# Shaping a nanobody interface against a bacterial thioredoxin family protein

The target is a bacterial thioredoxin family protein: MTVKIEFLYSKATGRSPEAEEALRLALEATDPSIEVTYIEVDGMEDARAKRFLGSPSIRVNGIDVEYGEREPDEYQSGTRYYNTPQGWKPYPHARLIANAILEAQTRAGR

The starting nanobody, numbered sequentially rather than by an antibody scheme, is: QLQLVESGGGLVQAGGSLRLSCTASGRSYNMGWFRQGPGKEREFVASILGSGGTIYYADSVKGRFTISRDNAKNTLYLQMNSLKSEDTAVYYCAKDRYDGDDEDYYYTGGVNVWGKGTRVTVSS

A model of the two together, with the target as the first chain:
């Protein structure tokens, strides 16, 4: 099983530099060779089609790093806020991403 | 089931004031307010952090809204002054479930607890 990452972002916001940095740090802590696919989401219709939870979103093997396999309330095309020890931020913490990667690696039997 | 109970919403004329309240059960570290206007995405309004009490506001509400909390009552407040029609929204209280025991809470998918919201309508 290969671990794959999707980085989803809205056209309106572009790629969050803070979210890209968080992903870079998470990859350094786990496996820098993991494939990352960047997916642009444009508007609410596209957000529903792509099951988008807001900008930015990160999936590891199709599983959202925050929600995991839990069902989200609804899709959205706007800014997504993550709760961190330093409050709500419009990007995920690197450790949230790294933990999702480590969980996926365990399932893959590495 | 742990719940957040919001109150204080209503109809108010532009330029007026409202105070929202949110009573939580259970421990909280970070608490905050979000809102969703008609046809809009949910957006951040204000937050107050646990220890230290650091406060953040969205630019659209700075100088008009004041967040505060009463730890003895486990209650979060939002004082909204100089209200504008653009402030019309359902306002949601949010908190974490951090209890001080799980050092990884924020890093293992500890999602927010949301209230059901209280409606604020600002008439022009």
């Amino acid at each position: 099983m290969t671990v794959k990452i999707e980085f989803l972002y809205s056209k309106a916001t572009g790629r969050s530099p803070e979210a890209e940095e968080a992903l870079r740090l998470a990859l350094e802590a786990t496996d820098p060779s993991i494939e990352v696919t960047y997916i642009e989401v444009d508007g609410m219709e596209d957000a529903r089609a792509k099951r988008f939870l807001g900008s930015p979103s990160i999936r590891v093997n199709g599983i959202d790093v925050e929600y995991g396999e839990r069902e989200p309330d609804e899709y959205q095309s706007g800014t997504r806020y993550y709760n961190t020890p330093q409050g709500w931020k419009p990007y995920p913490h690197a450790r949230l991403i790294a933990n999702a990667i480590l969980e996926a690696q365990t399932r893959a039997g590495r | 089931q742990l719940q957040l109970v919001e109150s204080g919403g209503g109809l108010v004329q532009a330029g007026g004031s409202l105070r929202l309240s949110c009573t939580a059960s259970g421990r909280s570290y970070n608490m905050g307010w979000f809102r969703q206007g008609p046809g809009k995405e949910r957006e951040f309004v204000a937050s107050i952090l646990g220890s230290g009490g650091t406060i953040y506001y969205a630019d659209s509400v700075k100088g008009r809204f004041t967040i505060s909390r009463d730890n003895a009552k486990n209650t979060l407040y939002l004082q909204m002054n100089s209200l504008k029609s653009e402030d019309t929204a359902v306002y949601y209280c949010a908190k974490d479930r951090y209890d001080g025991d799980d050092e990884d809470y924020y890093y293992t998918g500890g999602v927010n607890v949301w209230g059901k919201g209280t409606r604020v309508t600002v008439s022009s």

All structures and all shifts in binding described here are computational predictions, unconfirmed by measurement.

## The target's N83–W88 loop and its surroundings

The first trial is N30→W + Y106→F + G109→L. Binder N30 hydrogen-bonds to the backbone of target T84 and rests on W88, binder Y106 lies along target N83, T84 and P85, and the G109 backbone bonds to target R70. The variant comes out far behind the starting design in the prediction. No reliable pose emerges, so contacts cannot explain the loss, although the bulkier residues at 30 and 109 may be hard to accommodate.

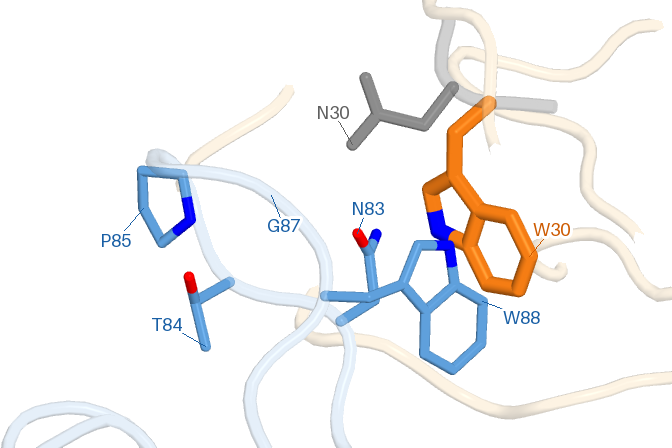
N30→W beside target N83, T84, P85, G87 and W88, with the old side chain gray, the new one orange and the target's residues blue. Each close-up shows one of several predicted models, with close polar atoms joined by dashes; the description keeps to bonds found in a majority of the models.

In A94→I + T108→H, binder A94 starts against target W88, while T108 only grazes target L96 and N99. The modelled interaction is essentially unchanged, and the starting design remains the incumbent, the best design so far. I94 still meets W88 and H108 settles on N99, but binder V111 leaves target E66, so small gains and losses may cancel.

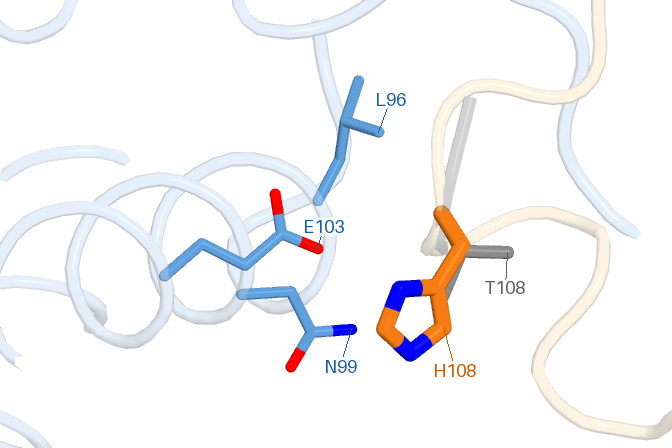
T108→H with target L96, N99 and E103.

Y29→F + Y106→K + N112→W alters residues facing the loop: Y29 touches target P85, Y106 covers N83 to P85, and N112 hydrogen-bonds to target N83 and W88. The calculation disfavors the combination. None of the new residues holds a steady contact, and the pose shifts, pulling binder N30 off the loop. A poorer fit there is the likely cause, though no single mutation can be blamed.

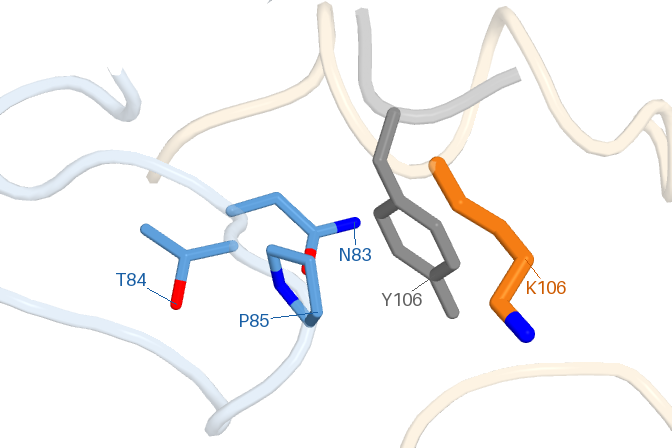
Y106→K with target N83, T84 and P85.

N30→E, made alone, replaces the asparagine that bonds to the target's T84 backbone and leans on W88. The modelled interaction gets stronger, and this variant becomes the incumbent. E30 lies against target G87 and W88 and hydrogen-bonds to the W88 backbone. Elsewhere, binder Y56 gains a bond to the target's Q86 backbone, and binder Y105 and G110 engage target N83. The longer side chain probably helps by reaching further along the loop, with a carboxylate well suited to accepting a backbone hydrogen bond.

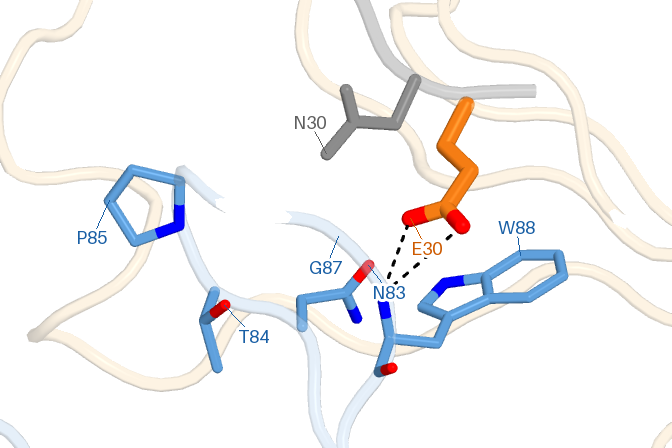
N30→E with target N83, T84, P85, G87 and W88.

## The long binder loop, the target helix and the D64–R70 segment

T108→G + G110→T changes the binder's long third binding loop, where T108 brushes target L96 and N99 and the G110 backbone bonds to target N83. The pair falls behind the incumbent in the prediction. T110 hydrogen-bonds to target E66 and contacts R80, Y81 and Y82, but the pose shifts, and binder Y107 and G109 lose their backbone bonds to target N99 and R70. The new contacts apparently fail to repay that displacement.

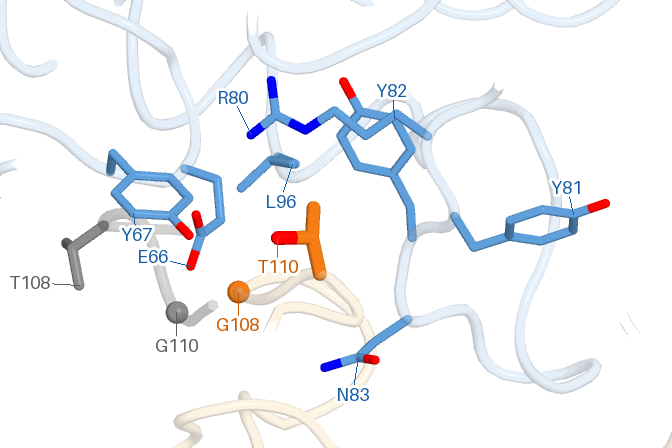
G110→T and T108→G with target E66, Y67, R80 to N83 and L96, the old binder laid onto the new pose.

Next comes D96→S + Y107→D. Binder D96 is marginally in touch with target N83 and W88, whereas Y107 rests on target P85, H93 and R95 and bonds through its backbone to N99. The modelled interaction gets much weaker. S96 gains a hydrogen bond to N83, but D107 finds no stable partner, and binder Y106 leaves the target loop for R95. Losing the broad tyrosine ring is a plausible cause, although this trial does not isolate it.

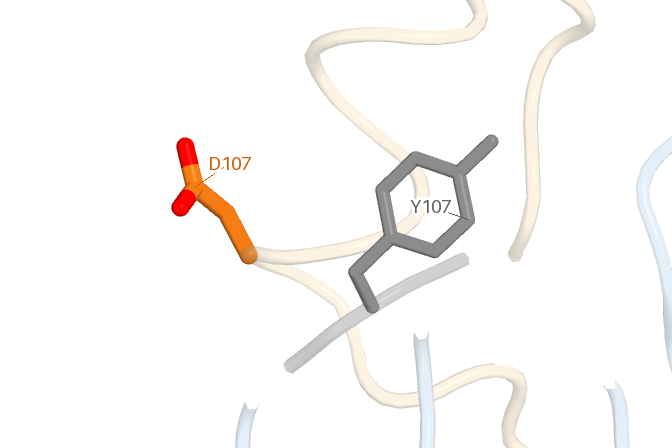
Y107→D, the old binder laid onto the new pose, with no target residue near enough to draw.

G109→R adds a long, charged side chain to a residue that meets target R70 through its backbone. The mutation is disfavored by the calculation. R109 keeps that bond, lies against target E66 and G68, and forms a salt bridge with target E103. These contacts look useful and do not explain the result; an unseen cost in loop conformation is one possibility.

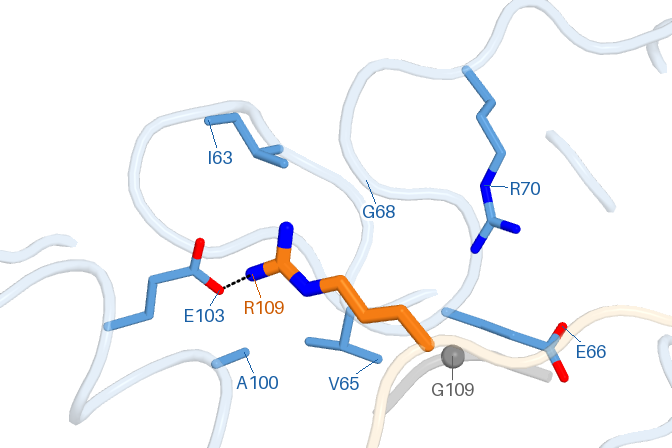
G109→R with target I63, V65, E66, G68, R70, A100 and E103.

## The binder surface around target W88

In E30→N + I55→L + V111→A, E30 begins on target G87 and W88, I55 has no lasting contact, and V111 sits on target E66 and Y67. The variant comes out behind in the prediction. N30 bonds to target N83 and the T84 backbone, A111 reaches only Y67, and L55 stays unengaged. The contacts that binder Y56, Y105 and G110 gained alongside E30 disappear, suggesting that the reversion contributes.

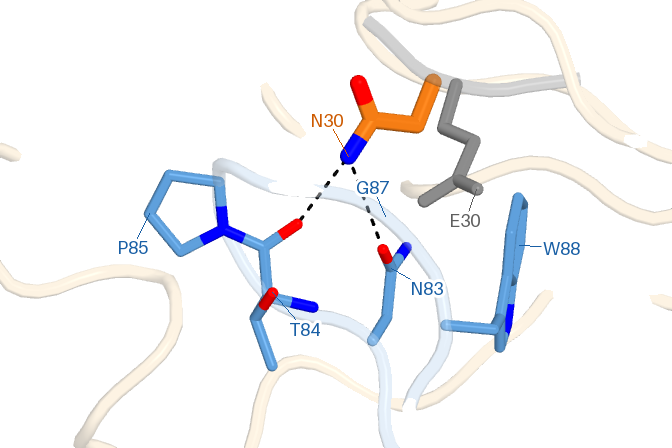
E30→N with target N83, T84, P85, G87 and W88.

G32→Q + Y56→S + D96→I replaces G32 and D96, both at the fringe of target W88, and Y56, which bonds to the target's Q86 backbone. The calculation strongly disfavors the set and yields no dependable pose. Crowding near W88 and loss of the tyrosine's reach are possible reasons, but there are no contacts to check them against.

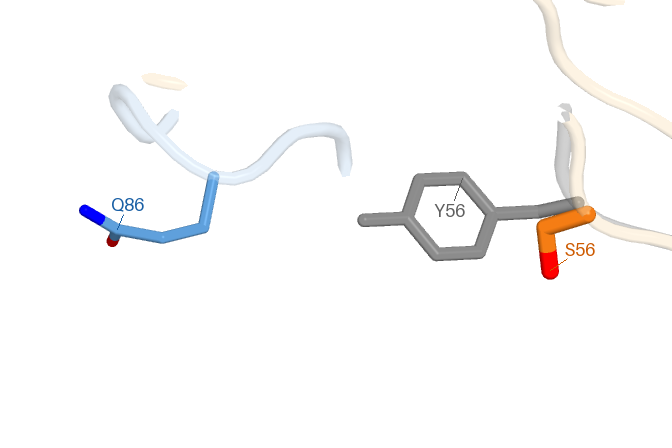
Y56→S with target Q86, the variant laid onto the earlier design's pose.

For S47→R + K95→E + D104→P, binder S47 initially rests on target W88, K95 skims that residue, and D104 lightly touches target R95. This design lands far behind the incumbent in the prediction. Its placement is too uncertain to interpret, though arginine could crowd W88, and either the charge reversal or the proline could distort the long binder loop.

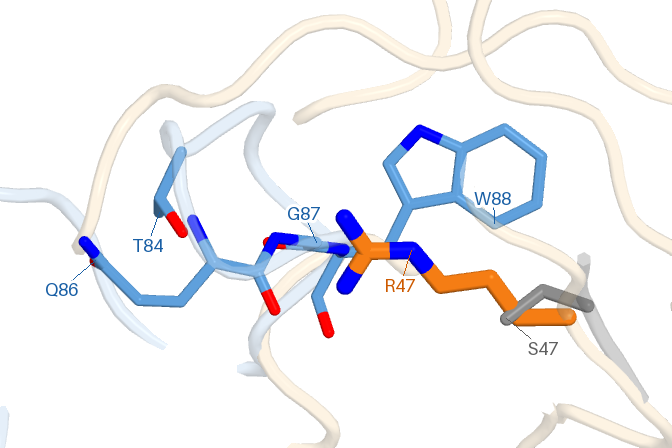
S47→R with target T84, Q86, G87 and W88, the variant laid onto the earlier design's pose.

E30→Q + G109→S alters the glutamate bonded to the target's W88 backbone and the glycine bonded to target R70. The modelled interaction gets weaker, leaving the N30→E design as the incumbent. Q30 preserves the glutamate's contacts and adds a hydrogen bond to target N83, while S109 loses the R70 bond. Either that loss or the missing charge at 30 could be responsible.

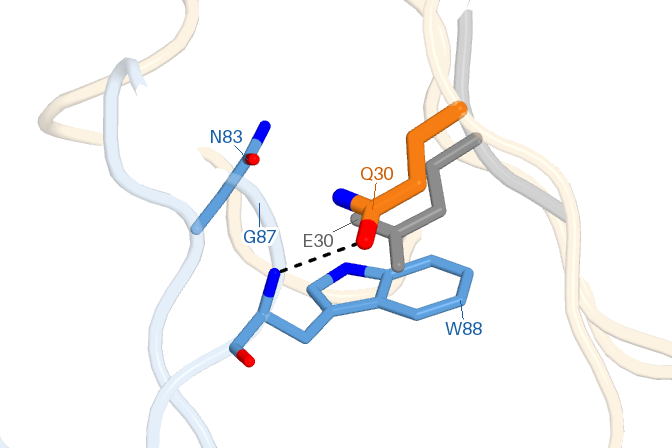
E30→Q with target N83, G87 and W88.

## Binder residues 103–110 and their neighbors at the interface

Y105→L + Y106→F + G110→T involves residues that all meet target N83, G110 through its backbone, with Y106 also covering T84 and P85. The combination comes out ahead in the prediction and is carried forward. L105 and F106 preserve the tyrosines' packing, while T110 makes only glancing contacts. Binder Y29 gains packing and a hydrogen bond at target P85, and binder E103 forms a salt bridge with target R95. Nonpolar side chains thus seem sufficient at 105 and 106, and the benefit may come from how the surrounding residues settle.

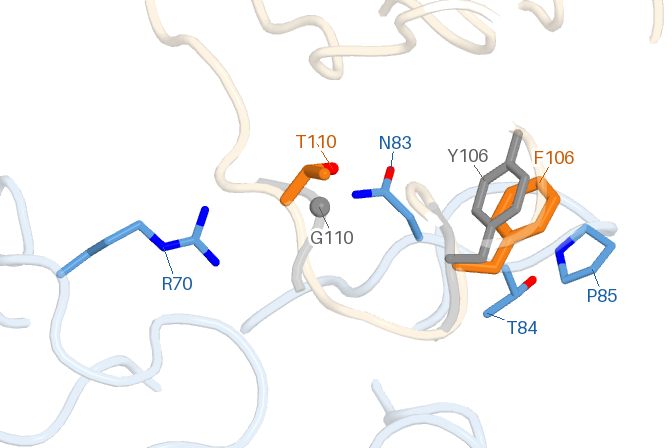
Y106→F and G110→T with target R70, N83, T84 and P85.

Y107→V exchanges the tyrosine that lies on target H93 and R95 and whose backbone bonds to N99. The calculation disfavors it. Valine touches R95 and N99 but loses H93 and the backbone bond. This isolated change suggests that the site needs the reach and flat surface of a ring, consistent with the earlier trial containing aspartate here.

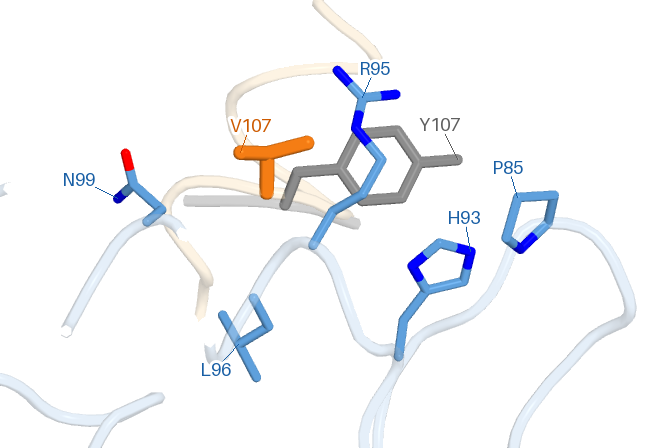
Y107→V with target P85, H93, R95, L96 and N99.

T108→G + G109→R acts where T108 grazes target L96 and the G109 backbone bonds to target R70. The modelled interaction gets stronger, and both mutations join the incumbent. R109 keeps the R70 bond, again pairs with target E103, and now also hydrogen-bonds to the backbones of target D64 and V65. G108 makes little contact, but its flexibility may let the arginine seat as it could not when introduced alone. Positions 105, 106 and 110 have also changed since then and may contribute.

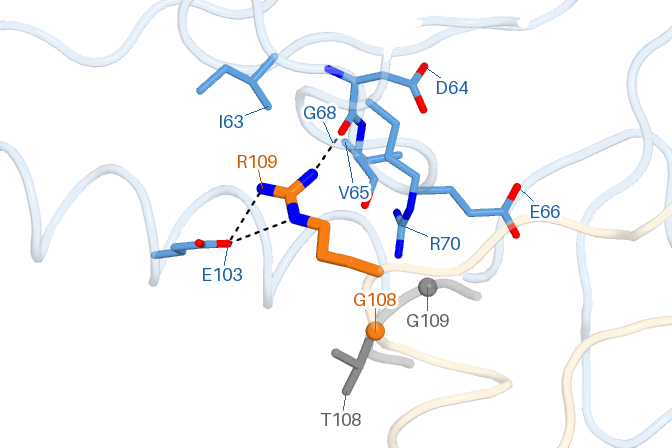
G109→R and T108→G with target I63 to E66, G68, R70 and E103.

F106→Q puts a polar amide in place of the ring covering target N83, T84 and P85. The variant falls far behind in the prediction. Q106 only brushes P85, and the losses spread: binder E103 leaves target R95, L105 leaves target N83, and Y107 loses its bond to target N99. The ring probably both covers the target loop and holds its own neighbors in position.

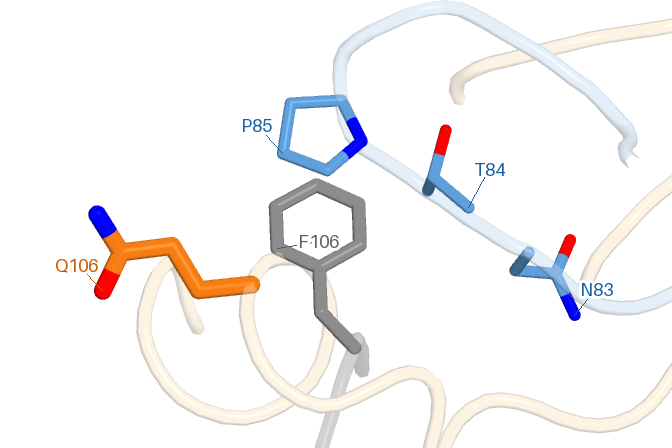
F106→Q with target N83, T84 and P85.

In S47→D + Y56→F + E103→A, binder S47 starts against target W88, Y56 bonds to the target's Q86 backbone, and binder E103 pairs with target R95. The set is strongly disfavored by the calculation. D47 gains a bond to the W88 backbone, but F56 lies on Q86 and G87 without a hydrogen bond, the salt bridge is gone, and binder Y29 leaves target P85. The lost polar contacts may matter, as may the cost of burying a carboxylate near binder E30.

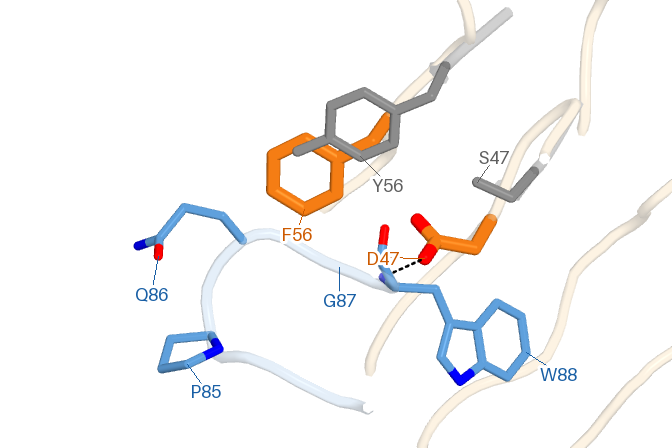
Y56→F and S47→D with target P85, Q86, G87 and W88.

F106→Y + G108→I + R109→G changes the ring on target N83 to P85, the glycine skimming target V65, E66 and L96, and the arginine bonded to target D64, V65, R70 and E103. The modelled interaction gets much weaker. Y106 has no steady contact, I108 leans on target R95, and G109 retains only the R70 bond. Because tyrosine at 106 packs well in earlier designs, the missing arginine and a loop rearranged around isoleucine seem likelier causes than the hydroxyl alone.

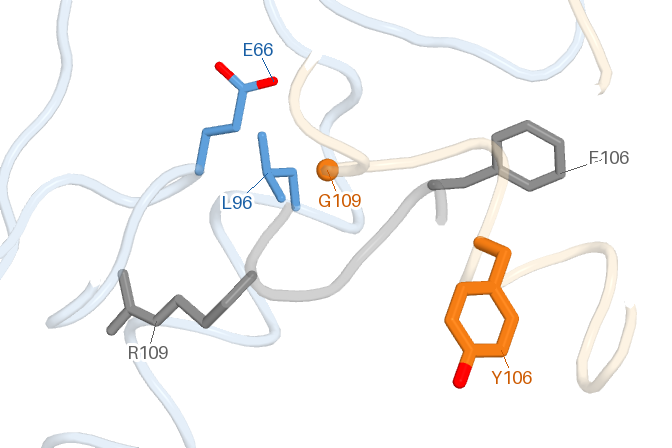
R109→G and F106→Y with target E66 and L96, the old binder laid onto the new pose.

## The interface as a whole

The best design carries N30→E + Y105→L + Y106→F + T108→G + G109→R + G110→T. It comes out far ahead of the starting nanobody in the prediction, with a confidently modelled interface.

Its sequence is: QLQLVESGGGLVQAGGSLRLSCTASGRSYEMGWFRQGPGKEREFVASILGSGGTIYYADSVKGRFTISRDNAKNTLYLQMNSLKSEDTAVYYCAKDRYDGDDEDLFYGRTVNVWGKGTRVTVSS

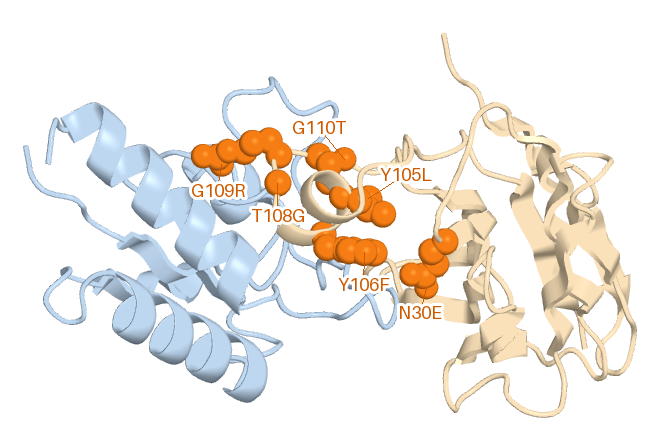
The whole final complex, with the target pale blue, the binder pale orange and side chains that differ from the start as orange spheres.

The predictions favor a binder that wraps the target's N83–W88 loop. Glutamate is the preferred residue tried at binder position 30, where it reaches the W88 backbone, and an aromatic ring at 106 covers N83 to P85, with leucine sufficient at 105. Binder Y29, Y56 and N112 add hydrogen bonds along this loop. Binder F34 and F44, which are never varied, lie against target Y81 and W88.

Toward the target helix, the calculation favors tyrosine at 107 against H93 and R95, and the best design keeps an acidic residue at binder 103 to pair with target R95. Arginine at 109 links the target's D64–R70 segment to target E103, but is favored only in the loop that also carries L105, F106, G108 and T110. These residues are best treated as a unit.

The predictions argue against small or polar replacements for the rings at 106 and 107. More tentatively, since the evidence comes from combined mutations, they argue against bulky additions around target W88 and against a charge at binder 47. Above all, they favor new contacts that leave the existing packing and backbone hydrogen bonds in place, and even an added salt bridge does not guarantee a stronger modelled interaction.